The starting design was a helical minibinder of 93 residues, and the prediction could not place it reliably on its target, a glyoxalase from Balneolaceae.

Target: MSVKRIVPNIESETPQKSIAFYEEFIGLKIAMDMDWIITFISERNPTSQISVIRHDGSDVPHPDVSIEVDNVDQMFAKAKKQNIKIVYPITDEPWGVRRFFVSDPNGKIINILSHLE

Starting binder: DPSSSIWSRFLRLSPRAQRALYAIKMELEEVYEEEGDEEDAADEILDIAREVLERRGLDEDESPDVIEFIEKLIEESGGSLLAVIFILDILLQ

Predicted structure:
Amino acid sequence: MSVKRIVPNIESETPQKSIAFYEEFIGLKIAMDMDWIITFISERNPTSQISVIRHDGSDVPHPDVSIEVDNVDQMFAKAKKQNIKIVYPITDEPWGVRRFFVSDPNGKIINILSHLE
Amino acid sequence: DPSSSIWSRFLRLSPRAQRALYAIKMELEEVYEEEGDEEDAADEILDIAREVLERRGLDEDESPDVIEFIEKLIEESGGSLLAVIFILDILLQ
């Protein structure tokens, strides 16, 4: 079982206030800039990304971090055995991922997913 | 208007349309791998989307919804290939 990718999603009321930090200080490039989201990437390694997002206030949990793993079922069994707080049940989503959400010790919503073939 | 957010629009698409968006993202990623980013990619993105929809056999009612959604992404993102890929990546987590 291995982690394939980590996608951080930082919540902000004003994503544009993050530009100086991530572009000028960190040195990432803006890949996308919309009112509700800015995505920053490494030019050399474009899969290294951070999104700063304003959520829409719905009751659906929005993940703070998405972690793609090669075996989501193994992770789900492990989470149940260890009594990890599951906040979204394991689900095959119509767009082709199988995922569940947990709450980490800091109260952050972690999306654990694998792509279905 | 909250009902017009990109998230709300995505969630209102049919399951088949949502699955088609994933297939479209995969094709766009292949183009990105071969050609790199293109900052004015609207026509290429829409051509690819139409080709994927035809291959997957989406009906005449669902295909316009997917194309309209892609057009909205292009409009809001500024139309680069990489930007559209990343929006889809965020939605399809």
């Amino acid at each position: 079982m291995s982690v394939k990718r980590i996608v951080p999603n930082i919540e902000s009321e004003t994503p544009q206030k993050s530009i100086a930090f991530y572009e000028e200080f960190i040195g990432l490039k803006i890949a996308m800039d919309m009112d509700w989201i800015i995505t920053f990437i490494s030019e050399r390694n474009p899969t290294s990304q951070i999104s700063v997002i304003r959520h829409d206030g719905s009751d659906v949990p929005h993940p703070d971090v998405s972690i793609e793993v090669d075996n989501v079922d193994q992770m789900f069994a492990k989470a149940k055995k260890q009594n990890i707080k599951i906040v979204y049940p394991i689900t095959d989503e119509p767009w082709g991922v199988r995922r569940f959400f947990v709450s980490d010790p800091n109260g952050k919503i972690i999306n654990i997913l694998s792509h279905l073939e | 208007d909250p009902s017009s957010s990109i998230w709300s629009r995505f969630l209102r698409l049919s399951p088949r349309a949502q699955r088609a968006l994933y297939a479209i993202k995969m094709e766009l990623e292949e183009v990105y791998e071969e050609e790199g980013d293109e900052e004015d990619a609207a026509d290429e993105i829409l051509d690819i989307a139409r080709e994927v929809l035809e291959r997957r056999g989406l009906d005449e009612d669902e295909s316009p919804d997917v194309i309209e959604f892609i057009e909205k992404l292009i409009e809001e993102s500024g139309g680069s290939l990489l930007a559209v890929i990343f929006i889809l990546d965020i939605l399809l987590q």

Every structure and outcome here was computed, and none was confirmed by experiment. Each variant was compared with the parent sequence, the best design up to that point, and its swaps were carried forward only if it ranked better. Residues belong to the binder unless marked as the target's.

## Variant 1

F10L, Q18E and E76D together ranked worse. The swaps fell in helices 1, 2 and 4, but neither design had a dependable pose, so contacts could not explain the decline.

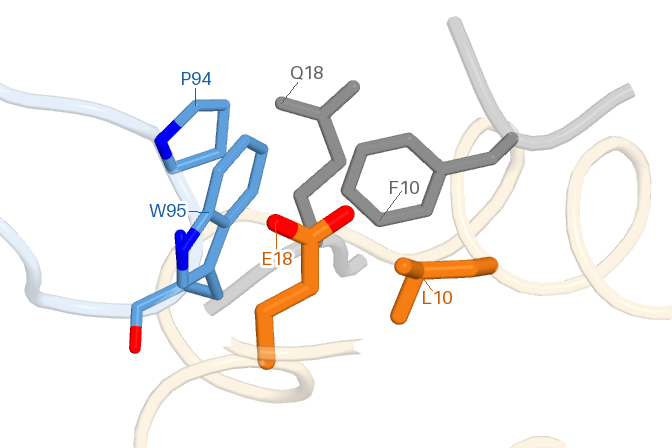
Q18E and F10L near target P94 and W95, with old side chains gray, new ones orange and target residues blue. Throughout, dashed lines are the polar contacts of just the one model drawn; the text counts only contacts that most of the models share.

## Variant 2

With Y32F, D89Y and Q93T, predicted affinity decreased. Helix 2 lost a hydroxyl, helix 5 lost a charge and the terminal residue was shortened. Placement stayed uncertain, leaving the cause open.

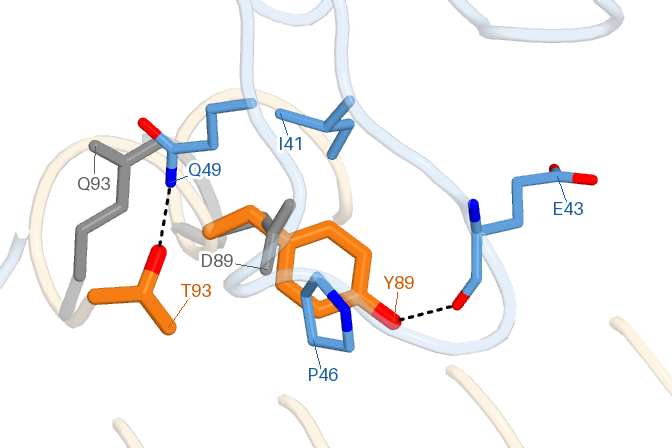
Q93T and D89Y near target I41, E43, P46 and Q49, with the old binder laid onto the new pose.

## Variant 3

I87L ranked about the same and was set aside. A pose did emerge, with the helix 5 leucine against target M32, M34 and W36, a suitably hydrophobic patch.

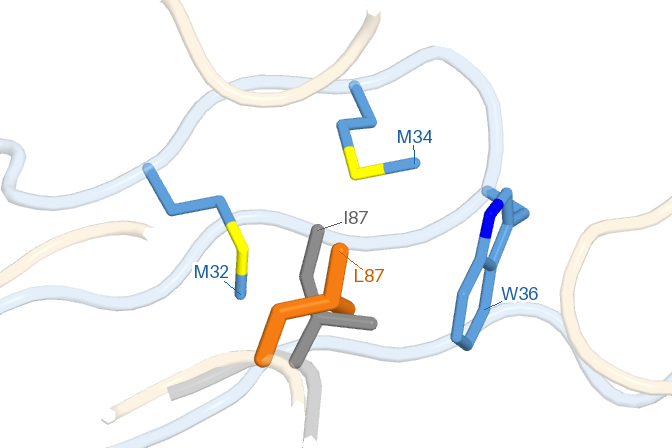
I87L beside target M32, M34 and W36.

## Variant 4

S5R left predicted affinity essentially unchanged. The added positive charge in helix 1 did not settle the binder's position.

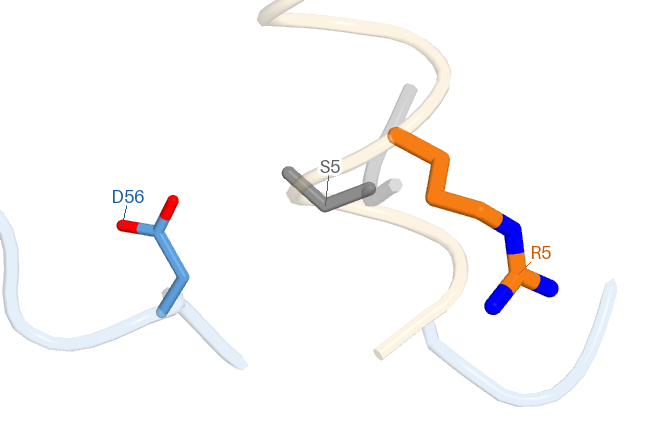
S5R near target D56.

## Variant 5

A83Q, L91P and L92E were expected to make a weaker binder. Proline can disrupt a helix and glutamate removed a hydrophobic side chain, but without a trustworthy pose these remained guesses about helix 5.

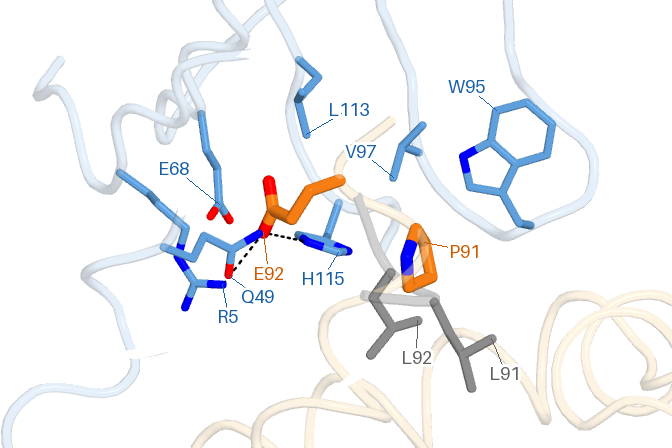
L92E and L91P near target R5, W95, V97 and H115, with the old binder laid onto the new pose.

## Variant 6

S3R, S5I and A83S ranked better and formed the new parent sequence. The binder now had a defined pose: R3 in helix 1 lay against target D56, S83 in helix 5 met target M32, and I5 made no consistent contact. Arginine plausibly suited the acidic loop residue, though no swap was isolated.

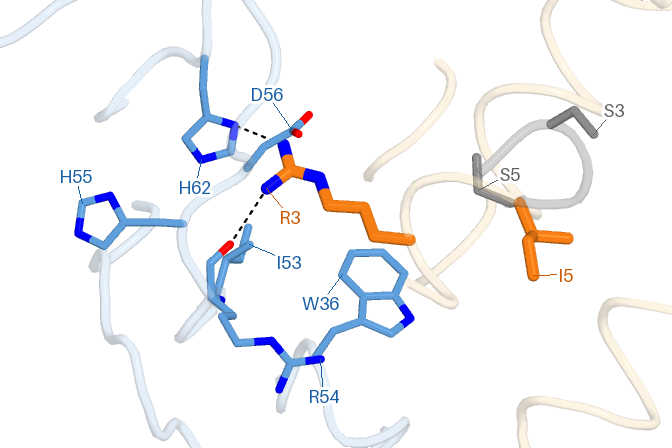
S3R and S5I near target W36, R54 and D56, with the old binder laid onto the new pose.

## Variant 7

Predicted affinity fell sharply with F10Y, L92I and Q93L. In the parent sequence, F10 and L92 rested on target W95, while Q93 hydrogen-bonded to target S66 and, through its backbone, to target W95 and R99. The variant lost its reliable pose, perhaps because this whole cluster was disturbed at once.

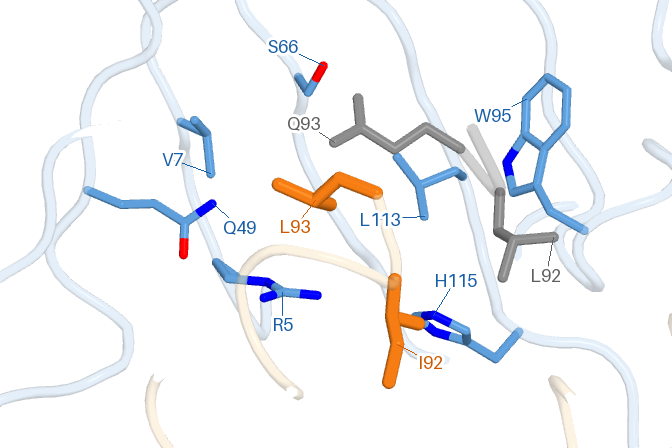
Q93L and L92I near target R5, S66, W95 and H115.

## Variant 8

Y22R increased predicted affinity and was kept. The helix 2 tyrosine had leaned on target H115; arginine preserved that contact and added a hydrogen bond, probably helped by its flexible reach and polar tip. S83 also gained a backbone-to-backbone hydrogen bond with target A31.

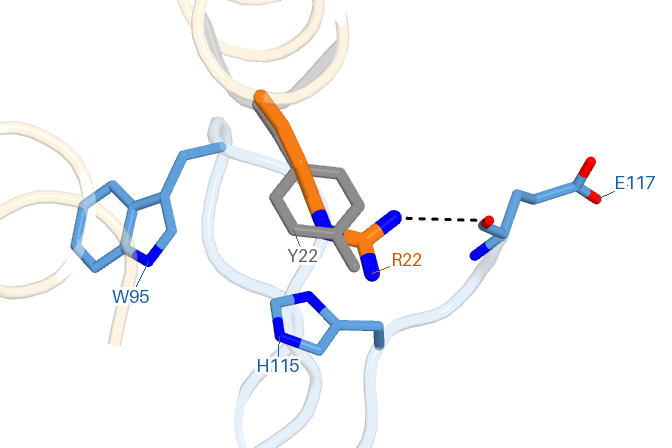
Y22R beside target W95, H115 and E117.

## Variant 9

The combination of L82I, F86H and L91F ranked worse. Position 82 traded target A31 for P46. F86 had covered target A31, M32, T39, I41 and Q49; histidine kept only the last two, hydrogen-bonding to target Q49 and the P46 backbone. Position 91 still only grazed target W95. New hydrogen bonds formed elsewhere, but S83 lost its bond to target A31, suggesting that helix 5 had slipped unfavorably from that strand.

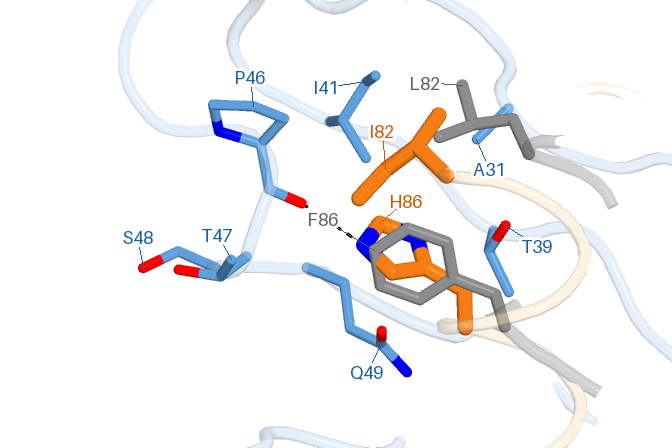
F86H and L82I near target A31, I41, P46 and Q49.

## Variant 10

P2S, S83A and I87L were expected to give a stronger binder, and all were retained. S2 hydrogen-bonded to target W36, which proline had only brushed. The restored A83 kept the backbone bond to target A31 and touched target M32, while L87 covered target M32 and M34 as isoleucine had. L82 also reached target K29. Since I87L alone had been neutral earlier, the other swaps may have mattered more.

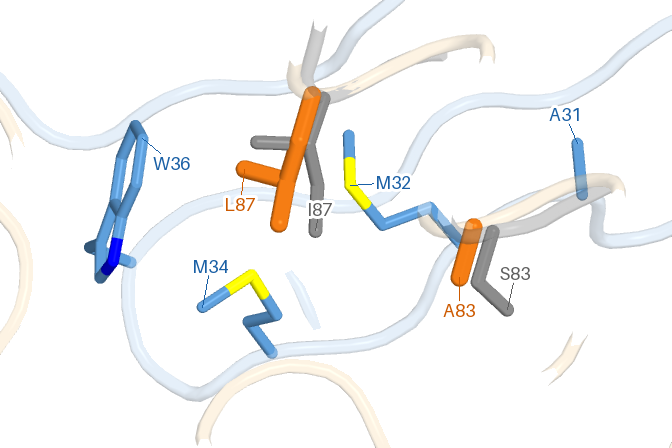
I87L and S83A beside target A31, M32, M34 and W36.

## Variant 11

S80L, F86M and D89L ranked far worse, and the pose became unreliable. Loop residue S80 had scarcely reached target A31, but F86 had sat across target A31, T39, I41 and Q49, and D89 had formed a salt bridge with target R5. Losing both the ring and the charge was a likely cause.

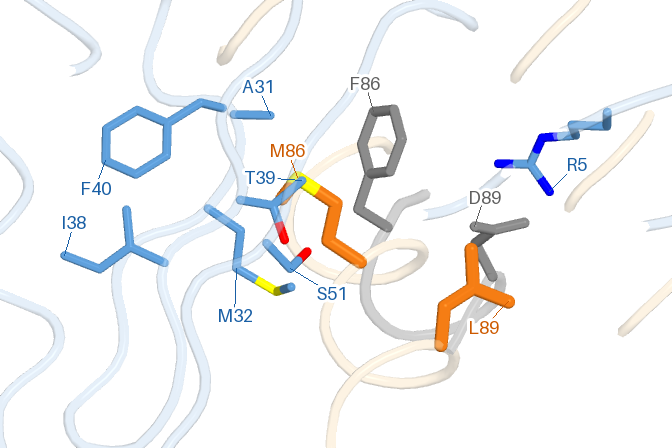
F86M and D89L near target R5, A31, M32 and T39, with the variant laid onto the earlier design's pose.

## Variant 12

With Q18L, F86H and I90Y, predicted affinity increased, giving a new parent sequence. L18 stayed against target P94 and W95, giving up glutamine's hydrogen bond to the W95 backbone. H86 lay on target A31, M32 and T39. Where I90 had touched only target I37, tyrosine also reached target W36 and I53.

That broader hydrophobic coverage may have outweighed lost contacts from P15 and R19, and K25's new proximity to the like-charged target R5. F86H had also appeared in variant 9, so its own contribution remained unclear.

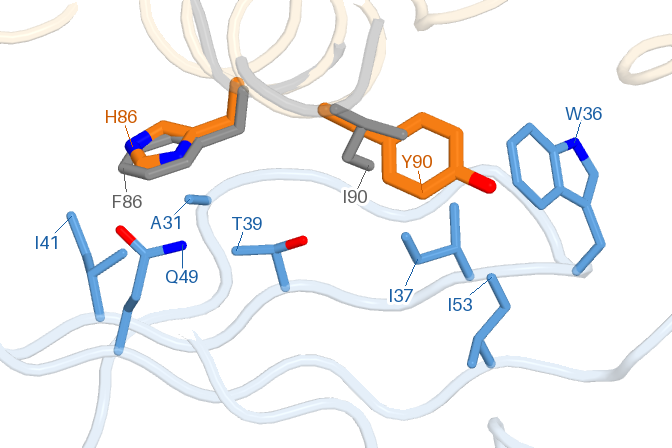
F86H and I90Y near target A31, W36, I37, T39 and I53.

## Variant 13

L87A made no appreciable difference to the ranking and was not adopted. Alanine hardly reached target M32 and M34, and W7 lost contact with target W95. The leucine's bulk was apparently dispensable.

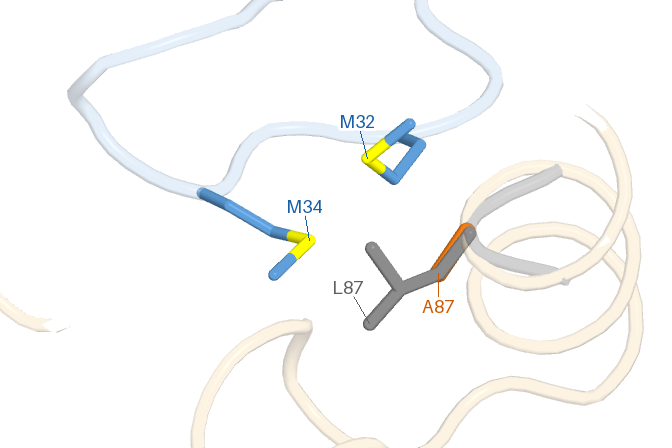
L87A beside target M32 and M34.

## Variant 14

W7K, E34K and L91F ranked level with the parent sequence, which stayed in place. K7 gave up tryptophan's contact with target W95, and position 34 remained off the interface. F91 met target W36 instead of skimming target W95, and L87 also reached target W36. These changes were either minor or offset each other.

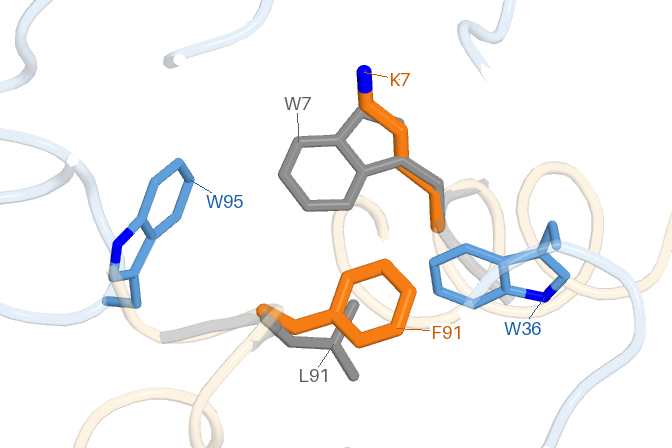
L91F and W7K near target W36 and W95.

## Variant 15

S2T, L82V and Y90K were expected to produce a much weaker binder. T2 lost the hydrogen bond to target W36, and the shorter V82 kept target A31 but not K29 or I41. K90 still touched target I37 and hydrogen-bonded to target N9 and S51, but left target W36 and I53. The new polar bonds seemingly could not repay the lost coverage.

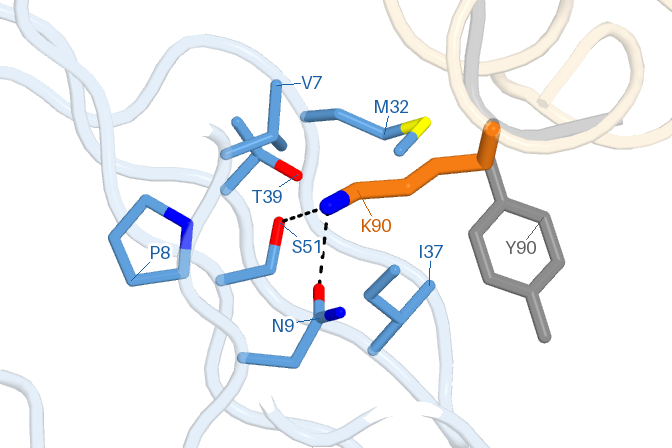
Y90K near target N9, M32, I37 and S51.

## Variant 16

F10Y, D89M and L92F greatly decreased predicted affinity. Y10 stayed on target W95 and hydrogen-bonded to its backbone. M89 replaced the salt bridge to target R5 with a bond from its own backbone, and F92 moved from target W95 to V97 and H115. R22 lost its hydrogen bond to target H115 and approached the like-charged target K4. The missing salt bridge and rearranged packing could each have contributed.

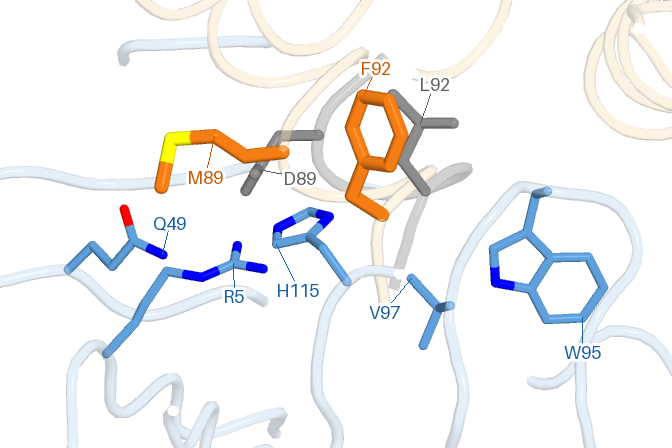
L92F and D89M near target R5, W95, V97 and H115.

## The final design and what the target wants

Variant 12 was the best overall, ranking far better than the start with a confidently predicted interface. It carried P2S, S3R, S5I, Q18L, Y22R, F86H, I87L and I90Y.

Final binder: DSRSIIWSRFLRLSPRALRALRAIKMELEEVYEEEGDEEDAADEILDIAREVLERRGLDEDESPDVIEFIEKLIEESGGSLLAVIHLLDYLLQ

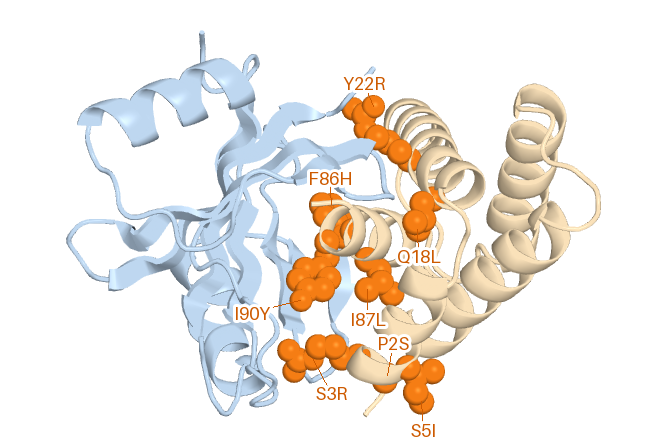
The whole final complex, with the target pale blue, the binder pale orange and side chains that differ from the start as orange spheres.

The predictions favored helix 5 lying across the target's strands: leucine at 82 against target K29, A31 and I41, a small residue at 83 with its backbone bonded to target A31, a ring at 86, and tyrosine at 90 spanning target W36, I37 and I53. They also favored hydrophobic F10, L18 and L92 around target W95.

The preferred polar contacts paired D89 with target R5, Q93 with target S66, S2 with target W36, R3 with the target's R54 backbone near D56, and R22 with target H115. Y22R was the only gain traced to a single swap, while positions 7, 34, 87 and 91 appeared tolerant.

The predictions argued against removing the acid at 89, replacing L92 or Q93, putting tyrosine at 10, or shortening 82 while placing lysine at 90. Each of these came with other swaps, so the individual penalties remained uncertain.